An exposed β-sheet poses a mixed chemical problem: nonpolar side chains invite packing, free backbone groups need precisely placed hydrogen bonds, and scattered charges are costly to cover without a partner. The site on this sulfurtransferase TusA family protein from Neiella combines all three. All structures and binding outcomes here are computed predictions rather than experimental measurements.

Target sequence: MNPVLFNALHLVCPEFQIQMRRHLAKQPVGQLVHIQTKAPNAERDVRLYAAHSNHKVVACQKEQTVTHIMVKIGAS

Starting antibody Fv: VH: EVQLVESGGGLVQPGGSLRLSCATSGYDFNIYKYHWVRQAPGKGLEWVASIRAETGVTNYNQRFKGRFTISLDKSKRTAYLQMNSLRAEDTAVYYCASSDITPFDYWGQGTLVTVSS VL: DIQMTQSPSSLSASVGDRVTITCRASQSVTYEDSHYLHWYQQKPGKAPKVLISYADILESGVPSRFSGSGSGTDFTLTISSLQPEDFATYYCQHTYTTPPTFGQGTKVEIK

Co-folded model of the target and the binder:
């Protein structure tokens, strides 16, 4: 399944966490979601949410000030 | 449908230059990194360079000693590889590929560069 | 740089055989539960095609007879029942650090 982009470059804490959780909750099971964010600690925050939500963080890569996170949506 | 199409290969003398093009379609150009990967006849795959479309951040394989430059034109959704001071050992099929985060998800069919007298 | 070593370099097998290819990285390519190790298939005269990403995620359209496993430095690609169309060269690749590097390839020939 092709990734869908969640462009969160303009979101800061706590709005990033709120919108990230809402966006991921709407995705079908098995969907890959590419998150782009400048939020500090984004990898940790997404990994914590994913652990509680049956999602899997399959990759994270930081390029300059942007963090790229790939999440696979799991069943609840 | 996602497509990457390389062009610009051909026969060139040692010391010459070529510019390869990689025209892309079927996805959002700005979310991807673009890579050049080469394969000498009968040999394995060798990564050459990459550029992140959104940020312009580049990385290069040190083996090429600054002879190759990767660039892009967002308006044409095209990536380029400028190759200078070509040598016989640069003879290879040159592929362009794109990655979302890390695996090279999409590949073109390649363009052959032959460096020979 | 991280070196990727595949084993075997080549193999010959019959249709229906189980085939296993291994890939060893000179240092870990795993962070947390994320494995930055990918498998590609290349048929003669064609571009490589990603089969498995992040060690064990089967790409869309890839037959279920292909599977991947492993973590850290040691990874395995398995073809559970080899088919004639699986004649190809297989490459592992890490994308954990720059430069990304490929294994030397494993050529699979059908008897």

Binder residues carry H: or L: for the heavy or light chain, each numbered sequentially, while target residues have no prefix. Each candidate is built on the baseline, the best design so far, and compared with it.

At the start, H:Ile101 lies against His34, His68, Ile69 and Met70, while H:Lys33 and H:Arg52 form salt bridges with Glu63. L:Ser34 and L:Tyr36 hydrogen-bond to the backbone of the strand running from Val57 to Cys60.

## Candidate 1

Changing H:glutamate 54 to threonine leaves the ranking about the same. The glutamate, in CDR-H2, only grazes Leu9 and Gln36, whereas threonine rests against Gln36 and hydrogen-bonds to it. Elsewhere L:Ser34 loses its bond to Arg47, which may offset the gain. The baseline stays.

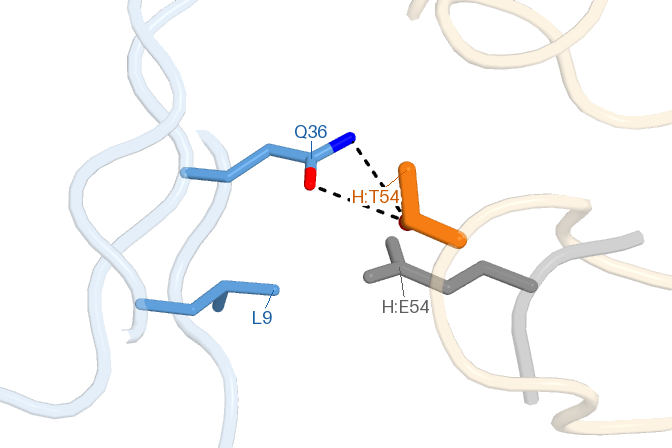
H:glutamate 54 to threonine near Leu9 and Gln36, with the old side chain gray, the new one orange and target residues blue. These views use one predicted model apiece and draw its polar contacts as dashes; the text follows the consensus of the predictions, so the two can differ.

## Candidate 2

With L:aspartate 56 to glutamate, predicted binding is essentially unchanged. Both acids reach from CDR-L2 to form a salt bridge with Lys56, so the extra methylene seems to add nothing. Aspartate is retained.

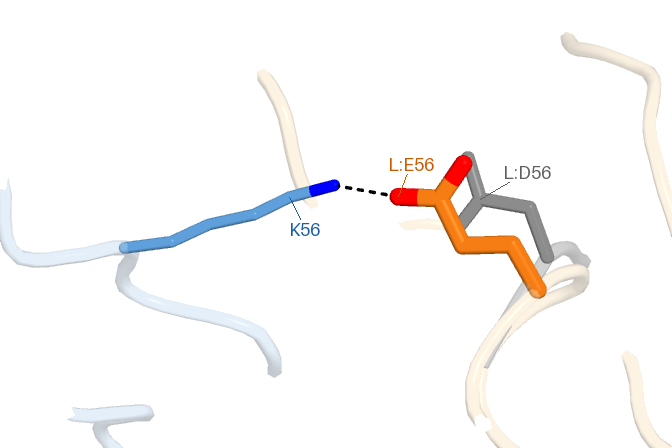
L:aspartate 56 to glutamate beside Lys56.

## Candidate 3

The combination of H:aspartate 100 to phenylalanine, L:serine 34 to threonine and L:tyrosine 36 to tryptophan scores far below the baseline and is dropped. The aspartate lies against Pro3 and Met70 and hydrogen-bonds to His34, while both light-chain residues bond to the target backbone. The variant cannot be placed reliably. Added bulk may disrupt these polar contacts, but no single substitution can be blamed.

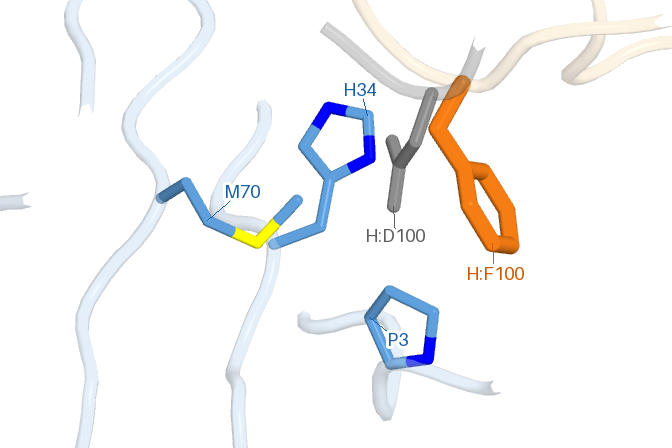
H:aspartate 100 to phenylalanine with Pro3, His34 and Met70.

## Candidate 4

H:glutamate 54 to leucine scores about level with the baseline and is not kept. Leucine turns a glancing approach to Leu9 into nonpolar packing. Like the hydrogen bond from threonine, this apparently peripheral contact brings no clear benefit.

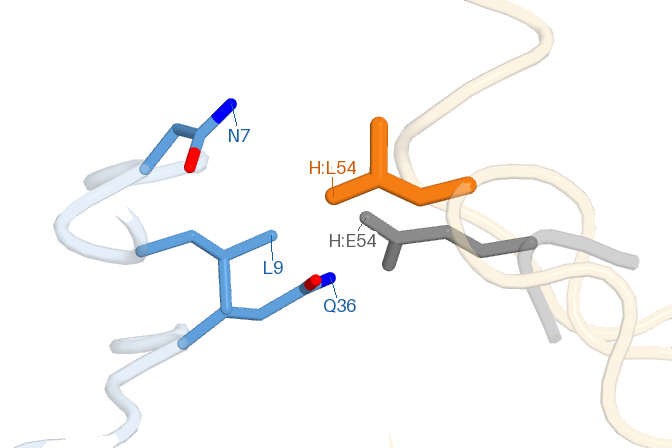
H:glutamate 54 to leucine near Asn7, Leu9 and Gln36.

## Candidate 5

Together, L:tyrosine 31 to phenylalanine, L:tyrosine 36 to phenylalanine and L:serine 60 to methionine rank worse and are discarded. In the baseline, L:Tyr31 only brushes Glu43 and Arg47, as L:Ser60 does Met1, but L:Tyr36 bonds to the Cys60 backbone. Loss of that hydroxyl is a plausible cause, although the substitutions come together and the new binding geometry is uncertain.

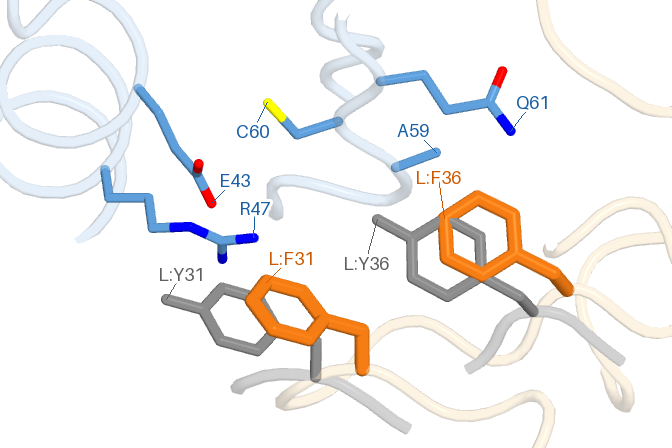
L:tyrosines 31 and 36 to phenylalanine, with Glu43, Arg47, Ala59 and Cys60.

## Candidate 6

Changing H:lysine 33 to serine is predicted to diminish binding, so lysine stays. A short, neutral serine cannot reproduce the salt bridge from CDR-H1 to Glu63, and no dependable arrangement of the complex emerges. The charge pair probably helps to position this baseline.

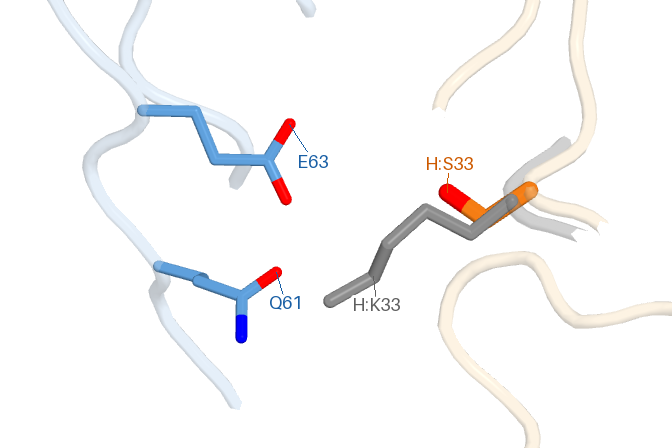
H:lysine 33 to serine, overlaid on the earlier pose, near Gln61 and Glu63.

## Candidate 7

L:glutamate 32 to tyrosine scores above the baseline and is carried forward. Both side chains, in CDR-L1, lie against Arg47, but the glutamate forms no salt bridge with it. An aromatic ring may offer arginine a broader surface at a lower cost in shed water. The gain comes despite L:Ser34 losing its bond to the Val58 backbone.

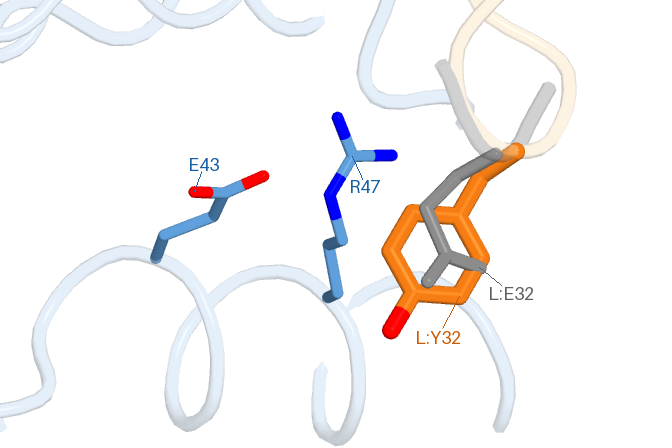
L:glutamate 32 to tyrosine beside Glu43 and Arg47.

## Candidate 8

L:tyrosine 54 to phenylalanine makes no appreciable difference to predicted binding. Either ring covers Val58 and Ala59, suggesting that the hydroxyl is dispensable. Hydrogen bonds rearrange elsewhere: L:Tyr31 gains Glu43, L:Ser34 trades Arg47 for the Val58 backbone, and H:Lys33 releases Gln61. Tyrosine remains.

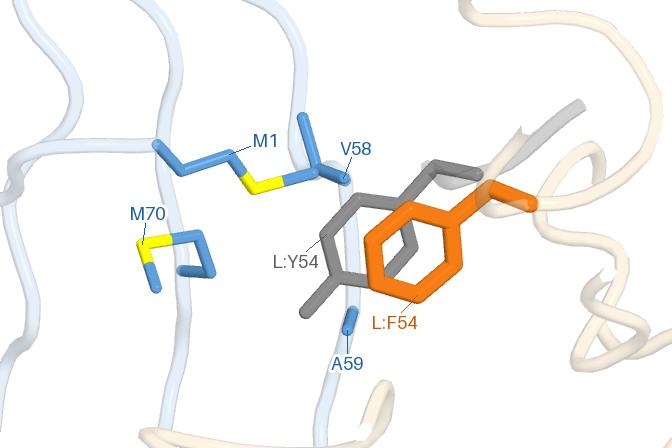
L:tyrosine 54 to phenylalanine with Met1, Val58, Ala59 and Met70.

## Candidate 9

With H:isoleucine 101 to glutamate, predicted binding is far weaker, and the baseline stands. This CDR-H3 isoleucine fits against His34, His68, Ile69 and Met70. A carboxylate there would presumably give up water without adequate compensation, though the modelled complex is too uncertain to show its contacts.

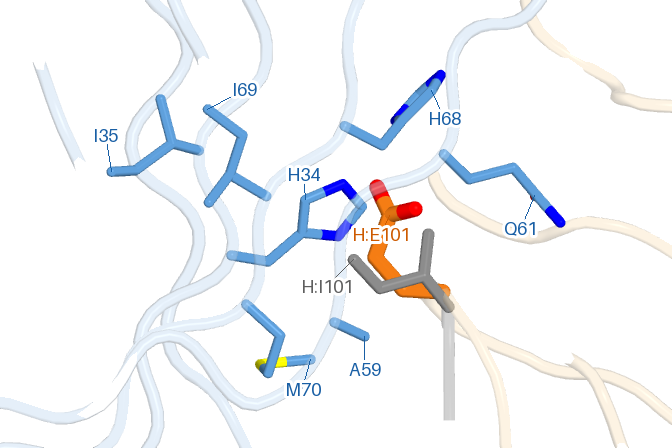
H:isoleucine 101 to glutamate, overlaid on the earlier pose, among His34, His68, Ile69 and Met70.

## Candidate 10

A candidate carrying H:lysine 33 to arginine, L:aspartate 33 to tyrosine and L:histidine 35 to glutamate is inferior by the score and is set aside. Arginine keeps the charge but loses the lysine's links to Gln61 and Glu63. The binder shifts, so that L:Tyr33 skims Glu15 and Gln19 where aspartate lay near Arg47, Lys56 and Val57, and L:Glu35 lacks the histidine's faint contact with Val58. L:Ser34 also loses its bonds to Arg47 and Val57, and L:Ile57 leaves Val58. The penalty may reflect this general displacement.

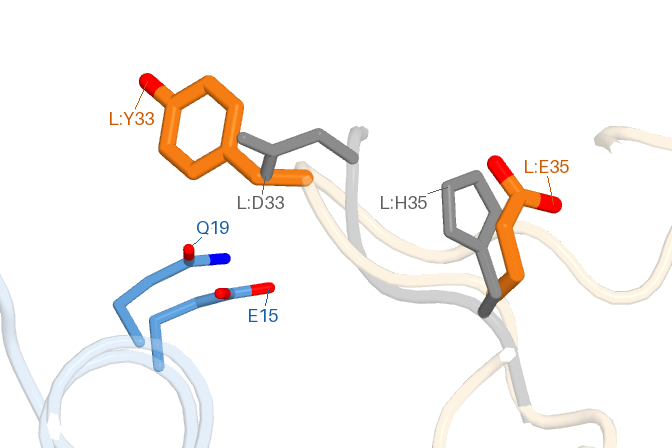
L:aspartate 33 to tyrosine and L:histidine 35 to glutamate, with Glu15 and Gln19 and the old binder overlaid on the new pose.

## Candidate 11

L:tyrosine 32 to methionine ranks worse, so tyrosine is kept. Methionine still touches Arg47, as glutamate and tyrosine do. Contact alone therefore does not explain the preference, which may reflect how well a flat ring complements the guanidinium group.

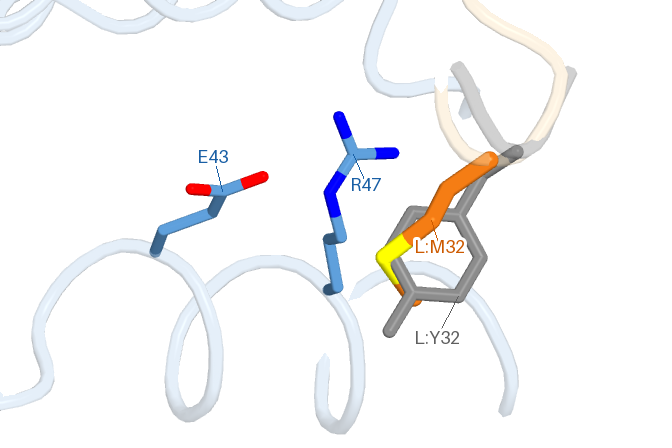
L:tyrosine 32 to methionine beside Glu43 and Arg47.

## Candidate 12

Combining L:tyrosine 31 to glutamate, L:serine 34 to tryptophan and L:tyrosine 54 to isoleucine is predicted to diminish binding greatly, and none is retained. No trustworthy placement is found. Tryptophan may be too large where serine bonds to Arg47 and the Val57 backbone, but losing the ring over Val58 and Ala59, or adding an acid near Glu43, could also contribute.

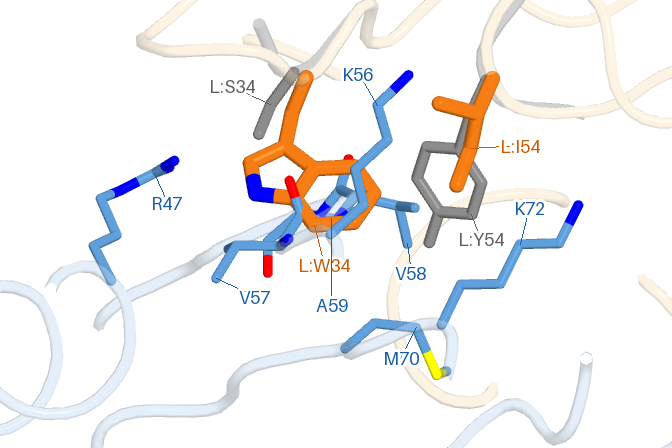
L:serine 34 to tryptophan and L:tyrosine 54 to isoleucine, overlaid on the earlier pose, with Arg47, Val57, Val58 and Ala59.

## Candidate 13

H:tyrosine 106 to asparagine, L:serine 34 to tyrosine and L:serine 60 to glycine jointly score far below the baseline, which stays. H:Tyr106 and L:Ser60 have only marginal contacts, with Asn2 and Met1 respectively. Suspicion again falls on a bulky replacement for L:Ser34, although it is not tested alone and the variant's geometry is unresolved.

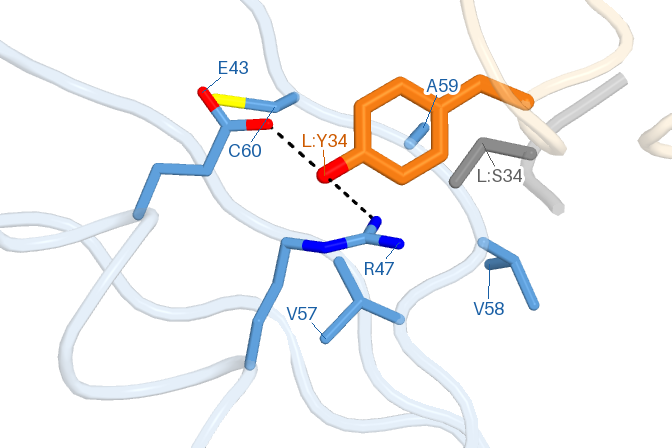
L:serine 34 to tyrosine near Arg47 and the strand from Val57 to Cys60.

## Candidate 14

H:threonine 102 to phenylalanine is predicted to boost binding and enters the baseline. Threonine has no persistent partner, whereas the ring reaches Pro3 and Met70, plausibly extending the nonpolar contact of CDR-H3. Elsewhere H:Thr55 meets Gln64, L:Tyr31 settles against Arg47, and L:Asp33 bonds to the Val57 backbone. H:Ile31 leaves Leu5, and H:Lys33 releases Gln61 and Glu63, so its salt bridge appears dispensable in this setting.

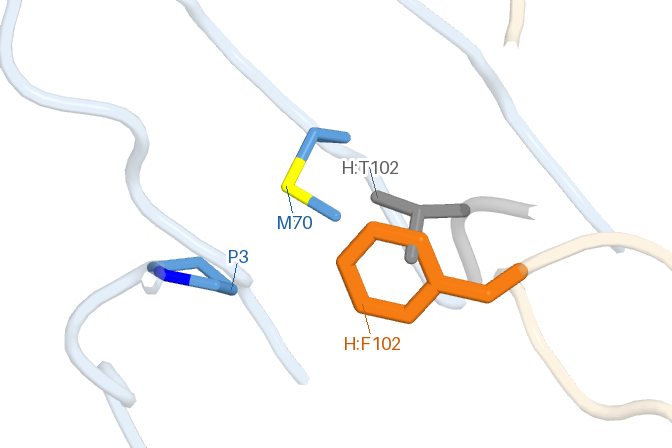
H:threonine 102 to phenylalanine with Pro3 and Met70.

## Candidate 15

On its own, L:tyrosine 36 to phenylalanine ranks far worse and is rejected. Tyrosine lies on Ala59 and hydrogen-bonds to the Cys60 backbone. Removing only its hydroxyl leaves no reliable model of the complex, which suggests that this bond is an anchor and supports the reading of candidate 5. The same chemical change is neutral at L:Tyr54, whose role is packing.

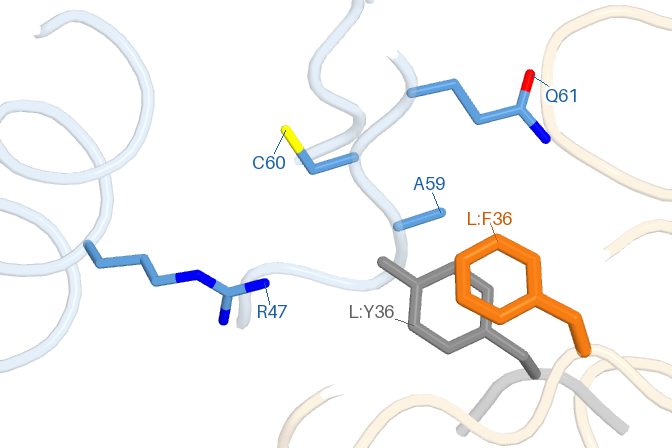
L:tyrosine 36 to phenylalanine near Arg47, Ala59, Cys60 and Gln61.

## Candidate 16

The set of H:isoleucine 31 to serine, H:glutamate 54 to serine and H:phenylalanine 104 to tryptophan is superior by the score and becomes the baseline. H:Glu54 has come to lie close to Glu63, so serine may relieve repulsion. That would fit the neutral results of removing the acid earlier, when it lay near Leu9 and Gln36. The other two positions make no lasting target contact before or after, but indirect effects cannot be excluded.

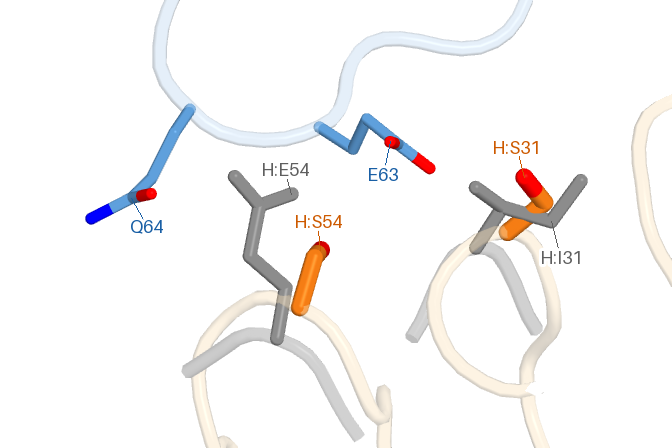
H:glutamate 54 and H:isoleucine 31 to serine, with Glu63 and Gln64.

## Candidate 17

With H:aspartate 100 to glycine, H:proline 103 to leucine and L:proline 99 to leucine, predicted binding is stronger, and all three are kept. The aspartate by now only grazes Gln61, and neither proline engages the target. H:Leu103 gains contact with Met1, while H:Gly100 and L:Leu99 have no stable partner. H:Phe102 takes over His34 and Ala59 from H:Ile101, which picks up Gln61. A more flexible CDR-H3 may permit this repacking, but the credit belongs to the group.

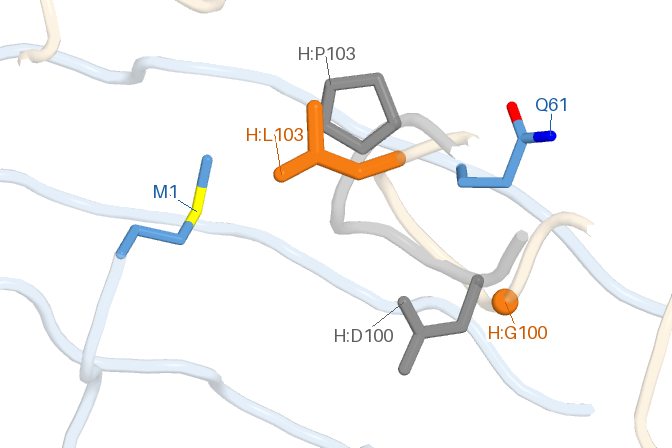
H:proline 103 to leucine and H:aspartate 100 to glycine, with Met1 and Gln61.

## Candidate 18

L:tyrosine 31 to isoleucine ranks about even with the baseline and is not adopted. Tyrosine rests on Arg47, which isoleucine scarcely reaches. This contact seems less important than that of the neighbouring L:Tyr32.

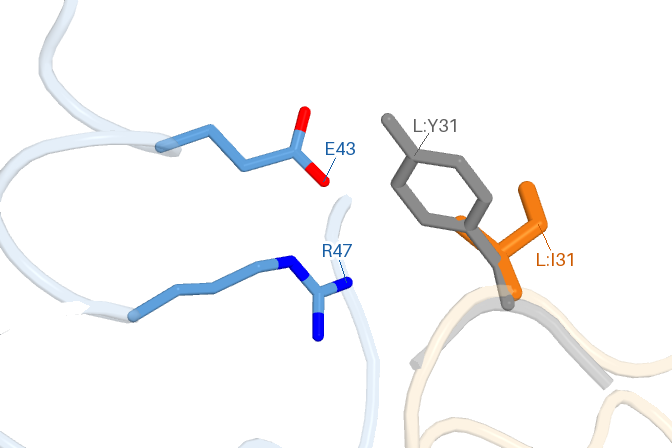
L:tyrosine 31 to isoleucine beside Glu43 and Arg47.

## What the site favors

The best design is candidate 17, which also carries the substitutions of candidates 7, 14 and 16. It ranks far better than the start, and its interface is predicted with confidence.

Final sequence: VH: EVQLVESGGGLVQPGGSLRLSCATSGYDFNSYKYHWVRQAPGKGLEWVASIRASTGVTNYNQRFKGRFTISLDKSKRTAYLQMNSLRAEDTAVYYCASSGIFLWDYWGQGTLVTVSS VL: DIQMTQSPSSLSASVGDRVTITCRASQSVTYYDSHYLHWYQQKPGKAPKVLISYADILESGVPSRFSGSGSGTDFTLTISSLQPEDFATYYCQHTYTTLPTFGQGTKVEIK

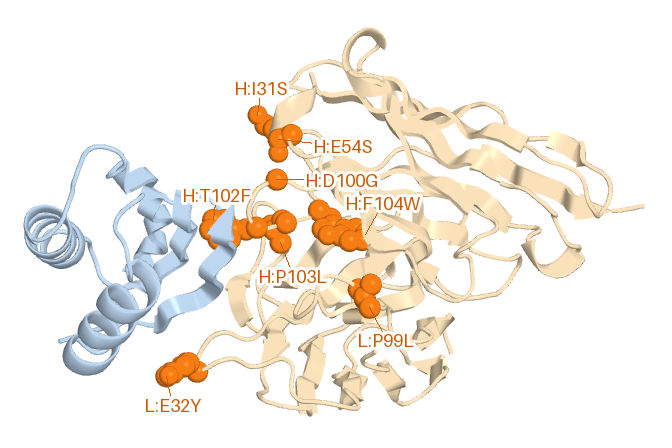
The whole final complex, with the target pale blue, the binder pale orange and side chains that differ from the start as orange spheres.

The predictions favor a nonpolar CDR-H3, with H:Ile101 against Gln61 and His68, H:Phe102 over His34, Ala59, His68 and Met70, and, on less direct evidence, H:Leu103 against Met1. In the light chain they favor an aromatic L:Tyr32 beside Arg47, the L:Tyr36 hydroxyl at the Cys60 backbone, and probably a small, polar L:Ser34 at Arg47 and Val57. Either tyrosine or phenylalanine can cover Val58 and Ala59 from the position of L:Tyr54.

Salt bridges from H:Arg52 to Glu63 and from L:Asp56 to Lys56 add to the modelled interface, and glutamate serves about as well in the latter. The predictions argue against an acid in place of H:Ile101, a flexible chain in place of L:Tyr32 and removal of the L:Tyr36 hydroxyl. More tentatively, they disfavor bulk in place of L:Ser34 and negative charge close to Glu63.